Client: The target is a DUF3850 domain-containing protein from Spirosoma.

Target sequence: MPEPTPKPRHKLKCLPEFFQEVKAGYKGFECRLNDRNYQVGDELLLEEWSEESGYSGDSVLVDVAYVLPGGQFGIEPGYCVMSIVWSINLDFNKFLYEEGPEHEDGFPITTFCG

Starting minibinder: SFRAMRKHLSDLLNNLDVNSRRLRSRSLIRRAASLKRRLRRARTYDDLDEIYDDANELLEDVKEAMRAQ

Predicted starting complex, target first:
């Protein structure tokens, strides 16, 4: 019985309007060209990005819970729609170790890493 | 940083609140609200870590309730 392989984590640019809806919990899906053979159990690191501003530095990690292949329901062949939910597996410790120096008055010099 | 960790927790709890309300679950809604109140009072990394552990437990319960729909 073969050991299961670790599920990949895919980095994806996400336009601010859609990113904010995913983060808020209102948008539970992603529709993408399936150039990465997305599978249930894969992780998506959605990175907020726009052509105008580039990466904001904010991100959300989600799990792929279901994959609907394209070529049906008006979805272009080669695309897919993925059901997504927030992932538990985000490494919370990165917030502890990426803190910049703090000022005496309590204003930290903070570097956010997503 | 404390601020970044607090922001991450705030975003997670808002998401859980939205989904708990979509599920119309009074118990999940109350748990999300309680965690939000605890987050507003949090002062230390230990406070945030406790809230994070409880928030992840709530996330699992929300996911399970969603599957039962």
């Amino acid at each position: 019985m073969p050991e299961p392989t670790p599920k990949p984590r895919h980095k994806l640019k996400c336009l601010p309007e859609f990113f904010q809806e995913v983060k808020a919990g209102y948008k539970g899906f992603e529709c993408r060209l399936n150039d990465r053979n997305y599978q249930v159990g894969d992780e998506l690191l959605l990175e907020e990005w726009s052509e105008e501003s580039g990466y904001s530095g904010d991100s959300v990690l989600v799990d792929v819970a279901y994959v609907l292949p394209g070529g049906q329901f008006g979805i272009e062949p080669g695309y897919c729609v993925m059901s997504i939910v927030w992932s538990i597996n985000l490494d919370f410790n990165k917030f502890l170790y990426e803190e910049g120096p703090e000022h005496e008055d309590g204003f930290p010099i903070t570097t956010f890493c997503g | 940083s404390f601020r970044a960790m607090r922001k991450h927790l705030s975003d997670l709890l808002n998401n859980l609140d939205v989904n708990s309300r979509r599920l119309r679950s009074r118990s999940l809604i109350r748990r999300a609200a309680s965690l939000k109140r605890r987050l507003r009072r949090a002062r230390t990394y230990d406070d945030l870590d406790e809230i994070y552990d409880d928030a992840n437990e709530l996330l699992e319960d929300v996911k399970e309730a969603m599957r039962a729909q």

Consultant: All structures and binding outcomes here are computed predictions, and none has been measured.

Client: What does K7E/D11E/N56L do to the binder?

Consultant: It is predicted to be deleterious. In the starting design, our baseline, binder K7 forms a salt bridge with target D58, binder D11 pairs with target K23 and touches target W86, and binder N56 rests on target I88. The variant has no reliable docked structure. Glutamate at 7 may repel target D58, but the changes cannot be separated.

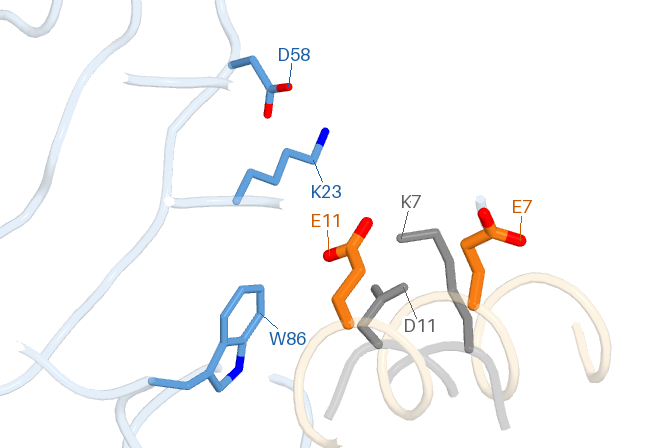
D11E and K7E near target K23, D58 and W86, with old side chains gray, new ones orange and target residues blue. Each close-up shows one of several predicted models, with close polar atoms joined by dashes; the description keeps to bonds found in a majority of the models.

Client: And D11Q alone?

Consultant: Predicted binding is reduced, and the binder's placement becomes uncertain. Glutamine is polar but uncharged, so it cannot keep the salt bridge to target K23. That suggests aspartate's charge matters, though its shorter length may too.

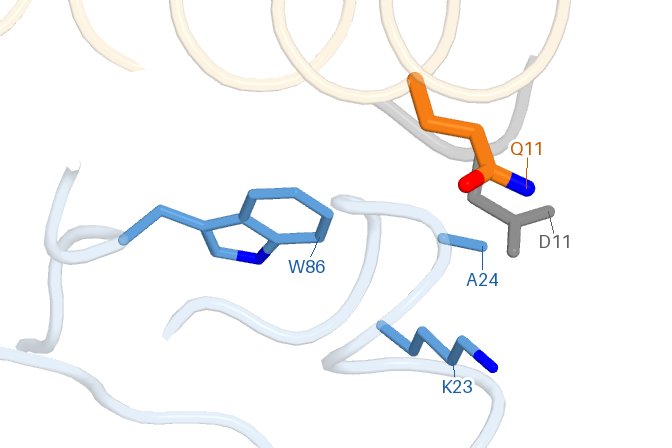
D11Q beside target K23, A24 and W86.

Client: What about E60D?

Consultant: It is predicted to be neutral, so the baseline stays. Binder E60 lies against target I88, which the shorter aspartate only grazes. That contact seems to contribute little.

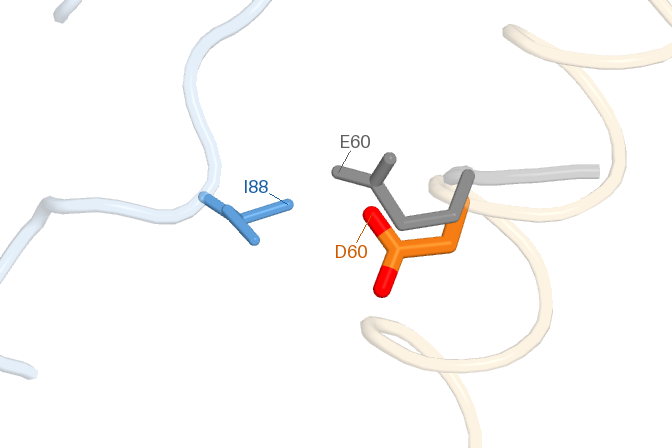
E60D next to target I88.

Client: How does L9I/L12E/L48R fare?

Consultant: It ranks worse. In the baseline, binder L12 sits on target W86, while binder L9 and L48 just brush target F92. The variant cannot be placed with confidence. New charges near these aromatic rings could be costly, or could disturb the binder's own packing, but no single cause is isolated.

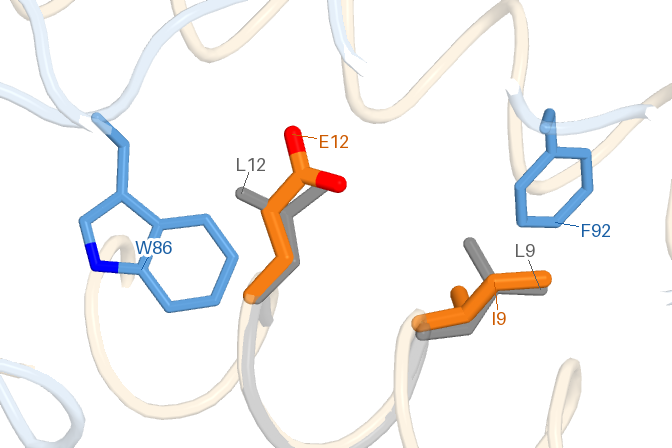
L12E and L9I overlaid on the baseline pose, with target W86 and F92.

Client: What happens with K63R?

Consultant: It comes out far ahead in the prediction and becomes the baseline. The binder's lysine forms a salt bridge with target D63, hydrogen-bonds to the backbone of target W86 and touches target V85. Arginine keeps both polar interactions and lies against target I88. Its broad, flat guanidinium group plausibly serves the acid and the backbone together with better geometry. The gain comes even though binder H8 and Y52 lose their contacts with target L90.

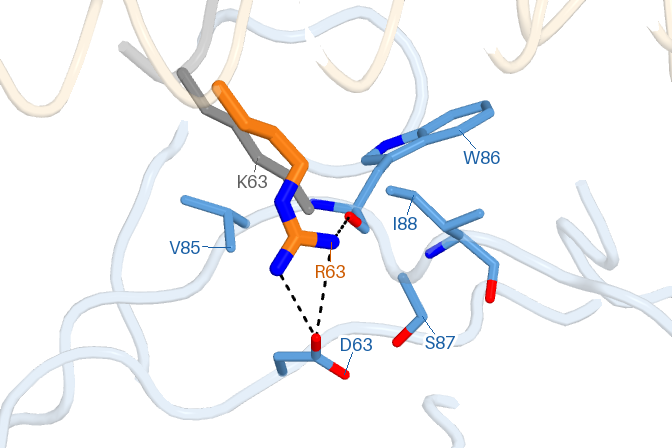
K63R among target D63, V85, W86, S87 and I88.

Client: With arginine in place, what about D11A/L59Y?

Consultant: Predicted binding is greatly reduced, and no dependable complex emerges. Alanine removes binder D11's salt bridge to target K23, while tyrosine may be too bulky where binder L59 meets target I88. Either or both could be responsible.

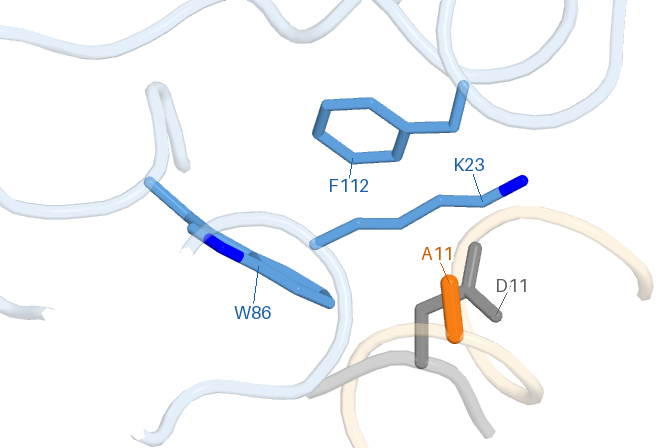
D11A with target K23, W86 and F112.

Client: How about H8P/Y52F?

Consultant: That variant scores below the baseline. Proline keeps histidine's contact with target F95 and adds target F92, and phenylalanine touches target F92 as tyrosine does. Elsewhere, binder D49 loses target F92 and binder R63 gains target V85. These contacts do not clearly explain the drop, though proline, which lacks a backbone NH, may destabilize the binder's first helix.

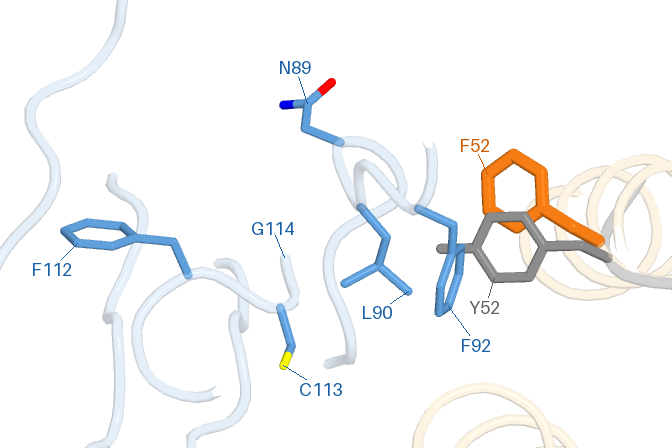
Y52F near target N89, L90 and F92.

Client: What does L12I/N56E/R63Y give?

Consultant: It ranks far worse, with no trustworthy binding arrangement. Tyrosine cannot reproduce binder R63's salt bridge to target D63, which is a likely cost. However, the other changes alter the side chains facing target W86 and I88, so they may share the blame.

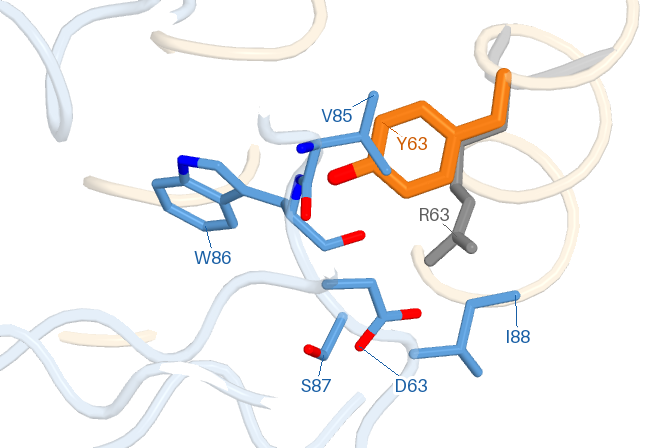
R63Y overlaid on the baseline pose, with target D63, V85, W86 and I88.

Client: And D11K/N19L/L48Q?

Consultant: It is predicted to be strongly deleterious, and its docking is unresolved. Lysine at binder position 11 would face target K23 with a like charge in place of a salt bridge. Binder N19 and L48 only skim target G25 and F92, respectively, so the charge reversal is the natural suspect, though unproven.

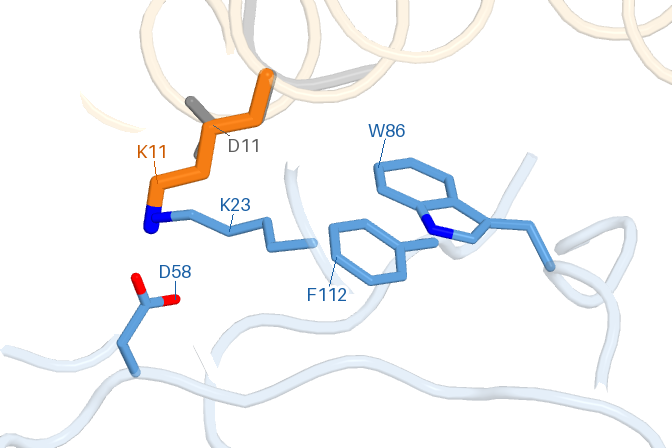
D11K overlaid on the baseline pose, with target K23, D58 and W86.

Client: What is the effect of L59E?

Consultant: It falls far behind in the prediction. Binder L59 makes a nonpolar contact with target I88, and with glutamate there the binder finds no convincing position. Since this is a single change, it suggests that this hydrophobic spot tolerates an acid poorly, probably because the charge would have to shed water.

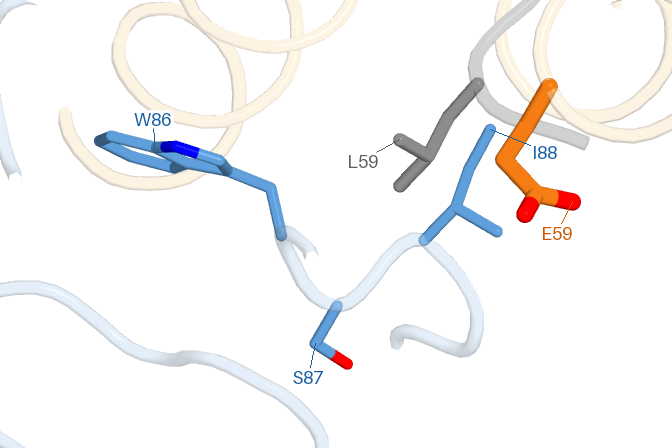
L59E beside target W86, S87 and I88.

Client: How does M5R/L12P/E60Q compare?

Consultant: It scores far below the baseline. Beforehand, binder M5 nestles among target F92, F95 and L96, binder L12 meets target W86, and binder E60 meets target I88. The variant's contacts cannot be read reliably. Proline may distort the first helix, and arginine may fit methionine's nonpolar site badly.

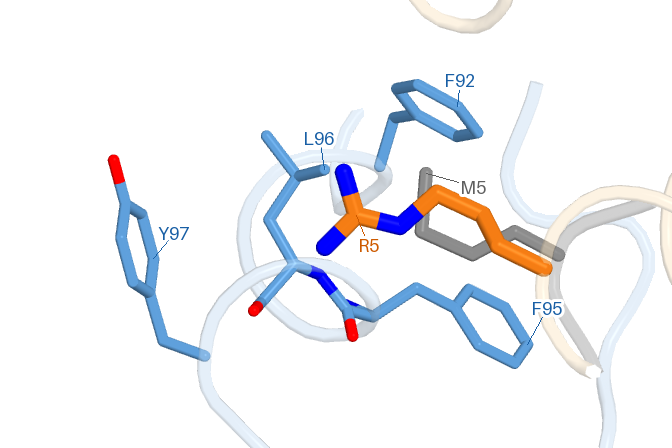
M5R overlaid on the baseline pose, with target F92, F95, L96 and Y97.

Client: What about H8W/Y52L/E60T?

Consultant: Predicted binding is reduced. Binder position 8 shifts from target F95 to W86. Leucine at 52 gives up target F92 and hardly reaches target L90, while threonine at 60 scarcely meets target I88. Binder D49 also loses target F92, although binder R63 gains target V85. Thinner coverage of the target's phenylalanines may explain the result.

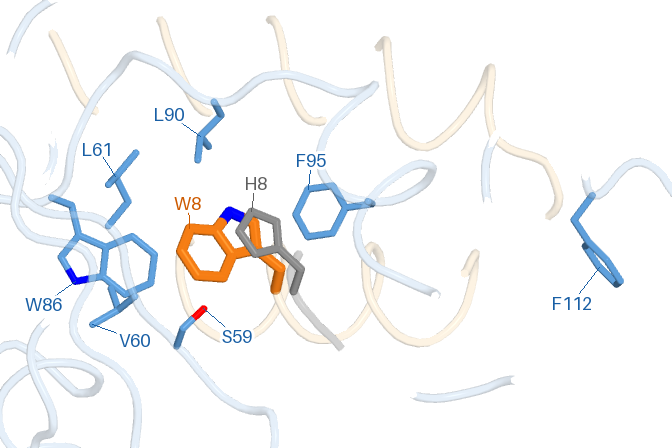
H8W with target W86, L90 and F95 among the surrounding residues.

Client: What comes of N19Q/D49F?

Consultant: The pair is predicted to be beneficial and is carried forward. Binder N19 is only in marginal contact with target G25, whereas the longer glutamine hydrogen-bonds to its backbone. Phenylalanine at 49 keeps aspartate's contact with target F92 and adds target N93. Binder H8 also gains target L90 and F92, and binder L9 gains target F92. Both the longer reach and an aromatic partner for an aromatic ring make sense, but neither can be credited alone.

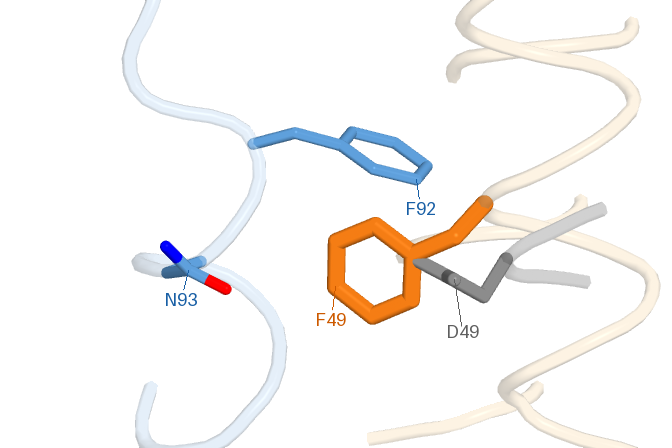
D49F beside target F92 and N93.

Client: From there, what does S1A/Y45E/F49H do?

Consultant: It ranks far worse. Binder position 1 loses its backbone hydrogen bond with target F95, and position 45 loses its contact with target L96. Histidine at 49 leaves target F92 and N93 and merely grazes target L96. Binder M5 also loses target F95, while binder R63 gains contact with target I88. The likely cost is a looser fit over the hydrophobic patch around target F95.

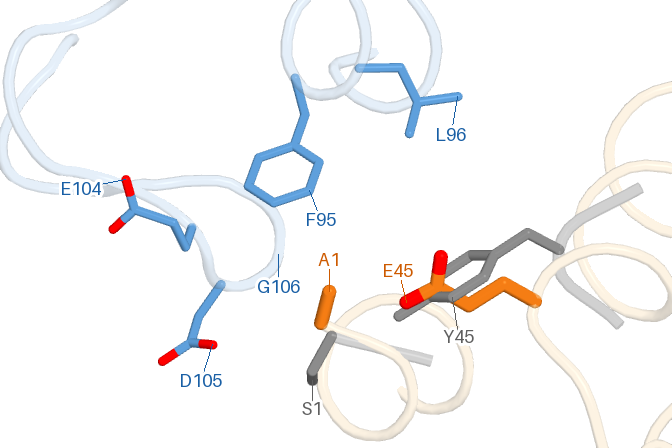
S1A and Y45E with target F95, L96, E104 and D105.

Client: And M5K/N15W/F49Y?

Consultant: Predicted binding is improved, making this the baseline. Binder M5 touches target F92, F95 and L96; lysine still touches target F95 and hydrogen-bonds to the backbone of target F95 and L96. Binder N15 hydrogen-bonds to the backbone of target K23 and touches target A24 and W86; tryptophan instead spreads over target G25, V85 and W86. Tyrosine at 49 moves from target F92 and N93 to F95.

Elsewhere, binder V18 gains target G25 and binder R63 gains target I88, while binder S1 loses its hydrogen bond and binder H8 loses target L90 and F92. The broad tryptophan ring and lysine's new bonds may outweigh those losses, but their shares are unknown.

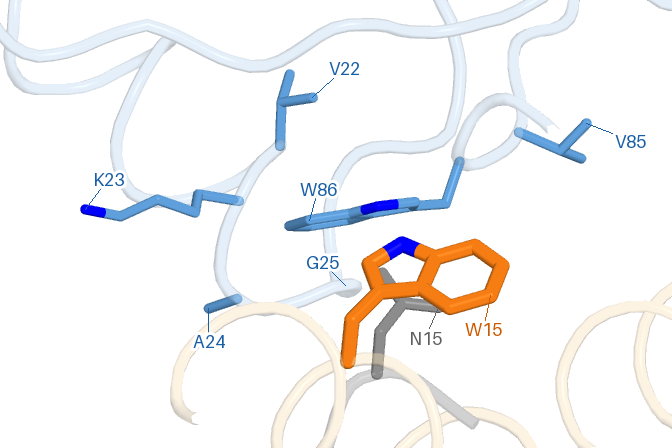
N15W among target K23, A24, G25, V85 and W86.

Client: What about L12K?

Consultant: Predicted binding is essentially unchanged, so the baseline keeps leucine. Both side chains rest on target W86, lysine presumably using its hydrocarbon stem while its charge stays exposed. Binder K5, H8 and Y49 gain contacts with target L96, F92 and Y97, respectively, with no clear benefit.

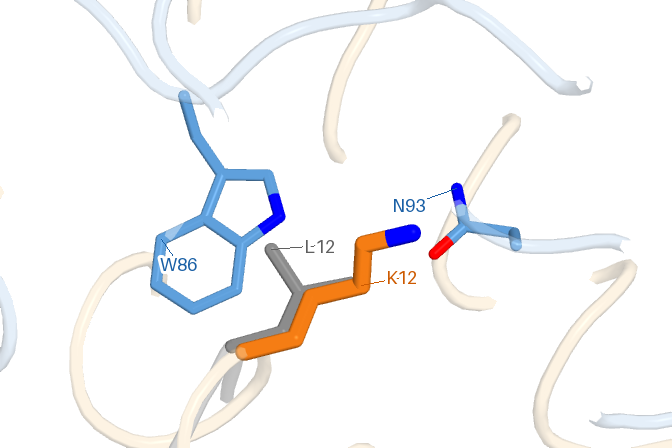
L12K with target W86 and N93.

Client: Which design is best overall?

Consultant: The one carrying M5K/N15W/N19Q/D49Y/K63R, which ranks far better than the start and has a confidently predicted interface.

Its sequence is: SFRAKRKHLSDLLNWLDVQSRRLRSRSLIRRAASLKRRLRRARTYDDLYEIYDDANELLEDVREAMRAQ

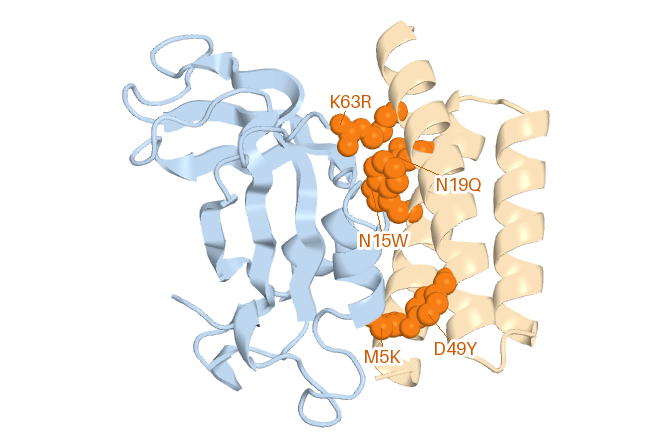
The final complex, with the target pale blue, the binder pale orange and side chains that differ from the start as orange spheres.

Client: So what does this target want from a binder?

Consultant: The predictions favor hydrophobic contact from the binder's first and third helices, supported by well-placed charges. The clearest evidence, from single changes, is for arginine at binder position 63 to engage target D63 and the W86 backbone, aspartate at 11 to pair with target K23, and leucine at 59 against target I88.

Grouped changes favor tryptophan at binder position 15 over target V85 and W86, glutamine at 19 reaching the backbone of target G25, lysine at 5 reaching the backbone of target F95 and L96, and phenylalanine or tyrosine at 49. Binder H8, L9 and Y52 help cover target F95. There is some freedom at binder position 12, which accepts lysine, and at 60, which accepts aspartate.

The predictions argue against replacing binder D11 or putting an acid at 59. Less directly, they disfavor losing the positive charge at binder position 63, putting proline in the first helix, and stripping away the aromatic side chains that face target F92, F95 and L96.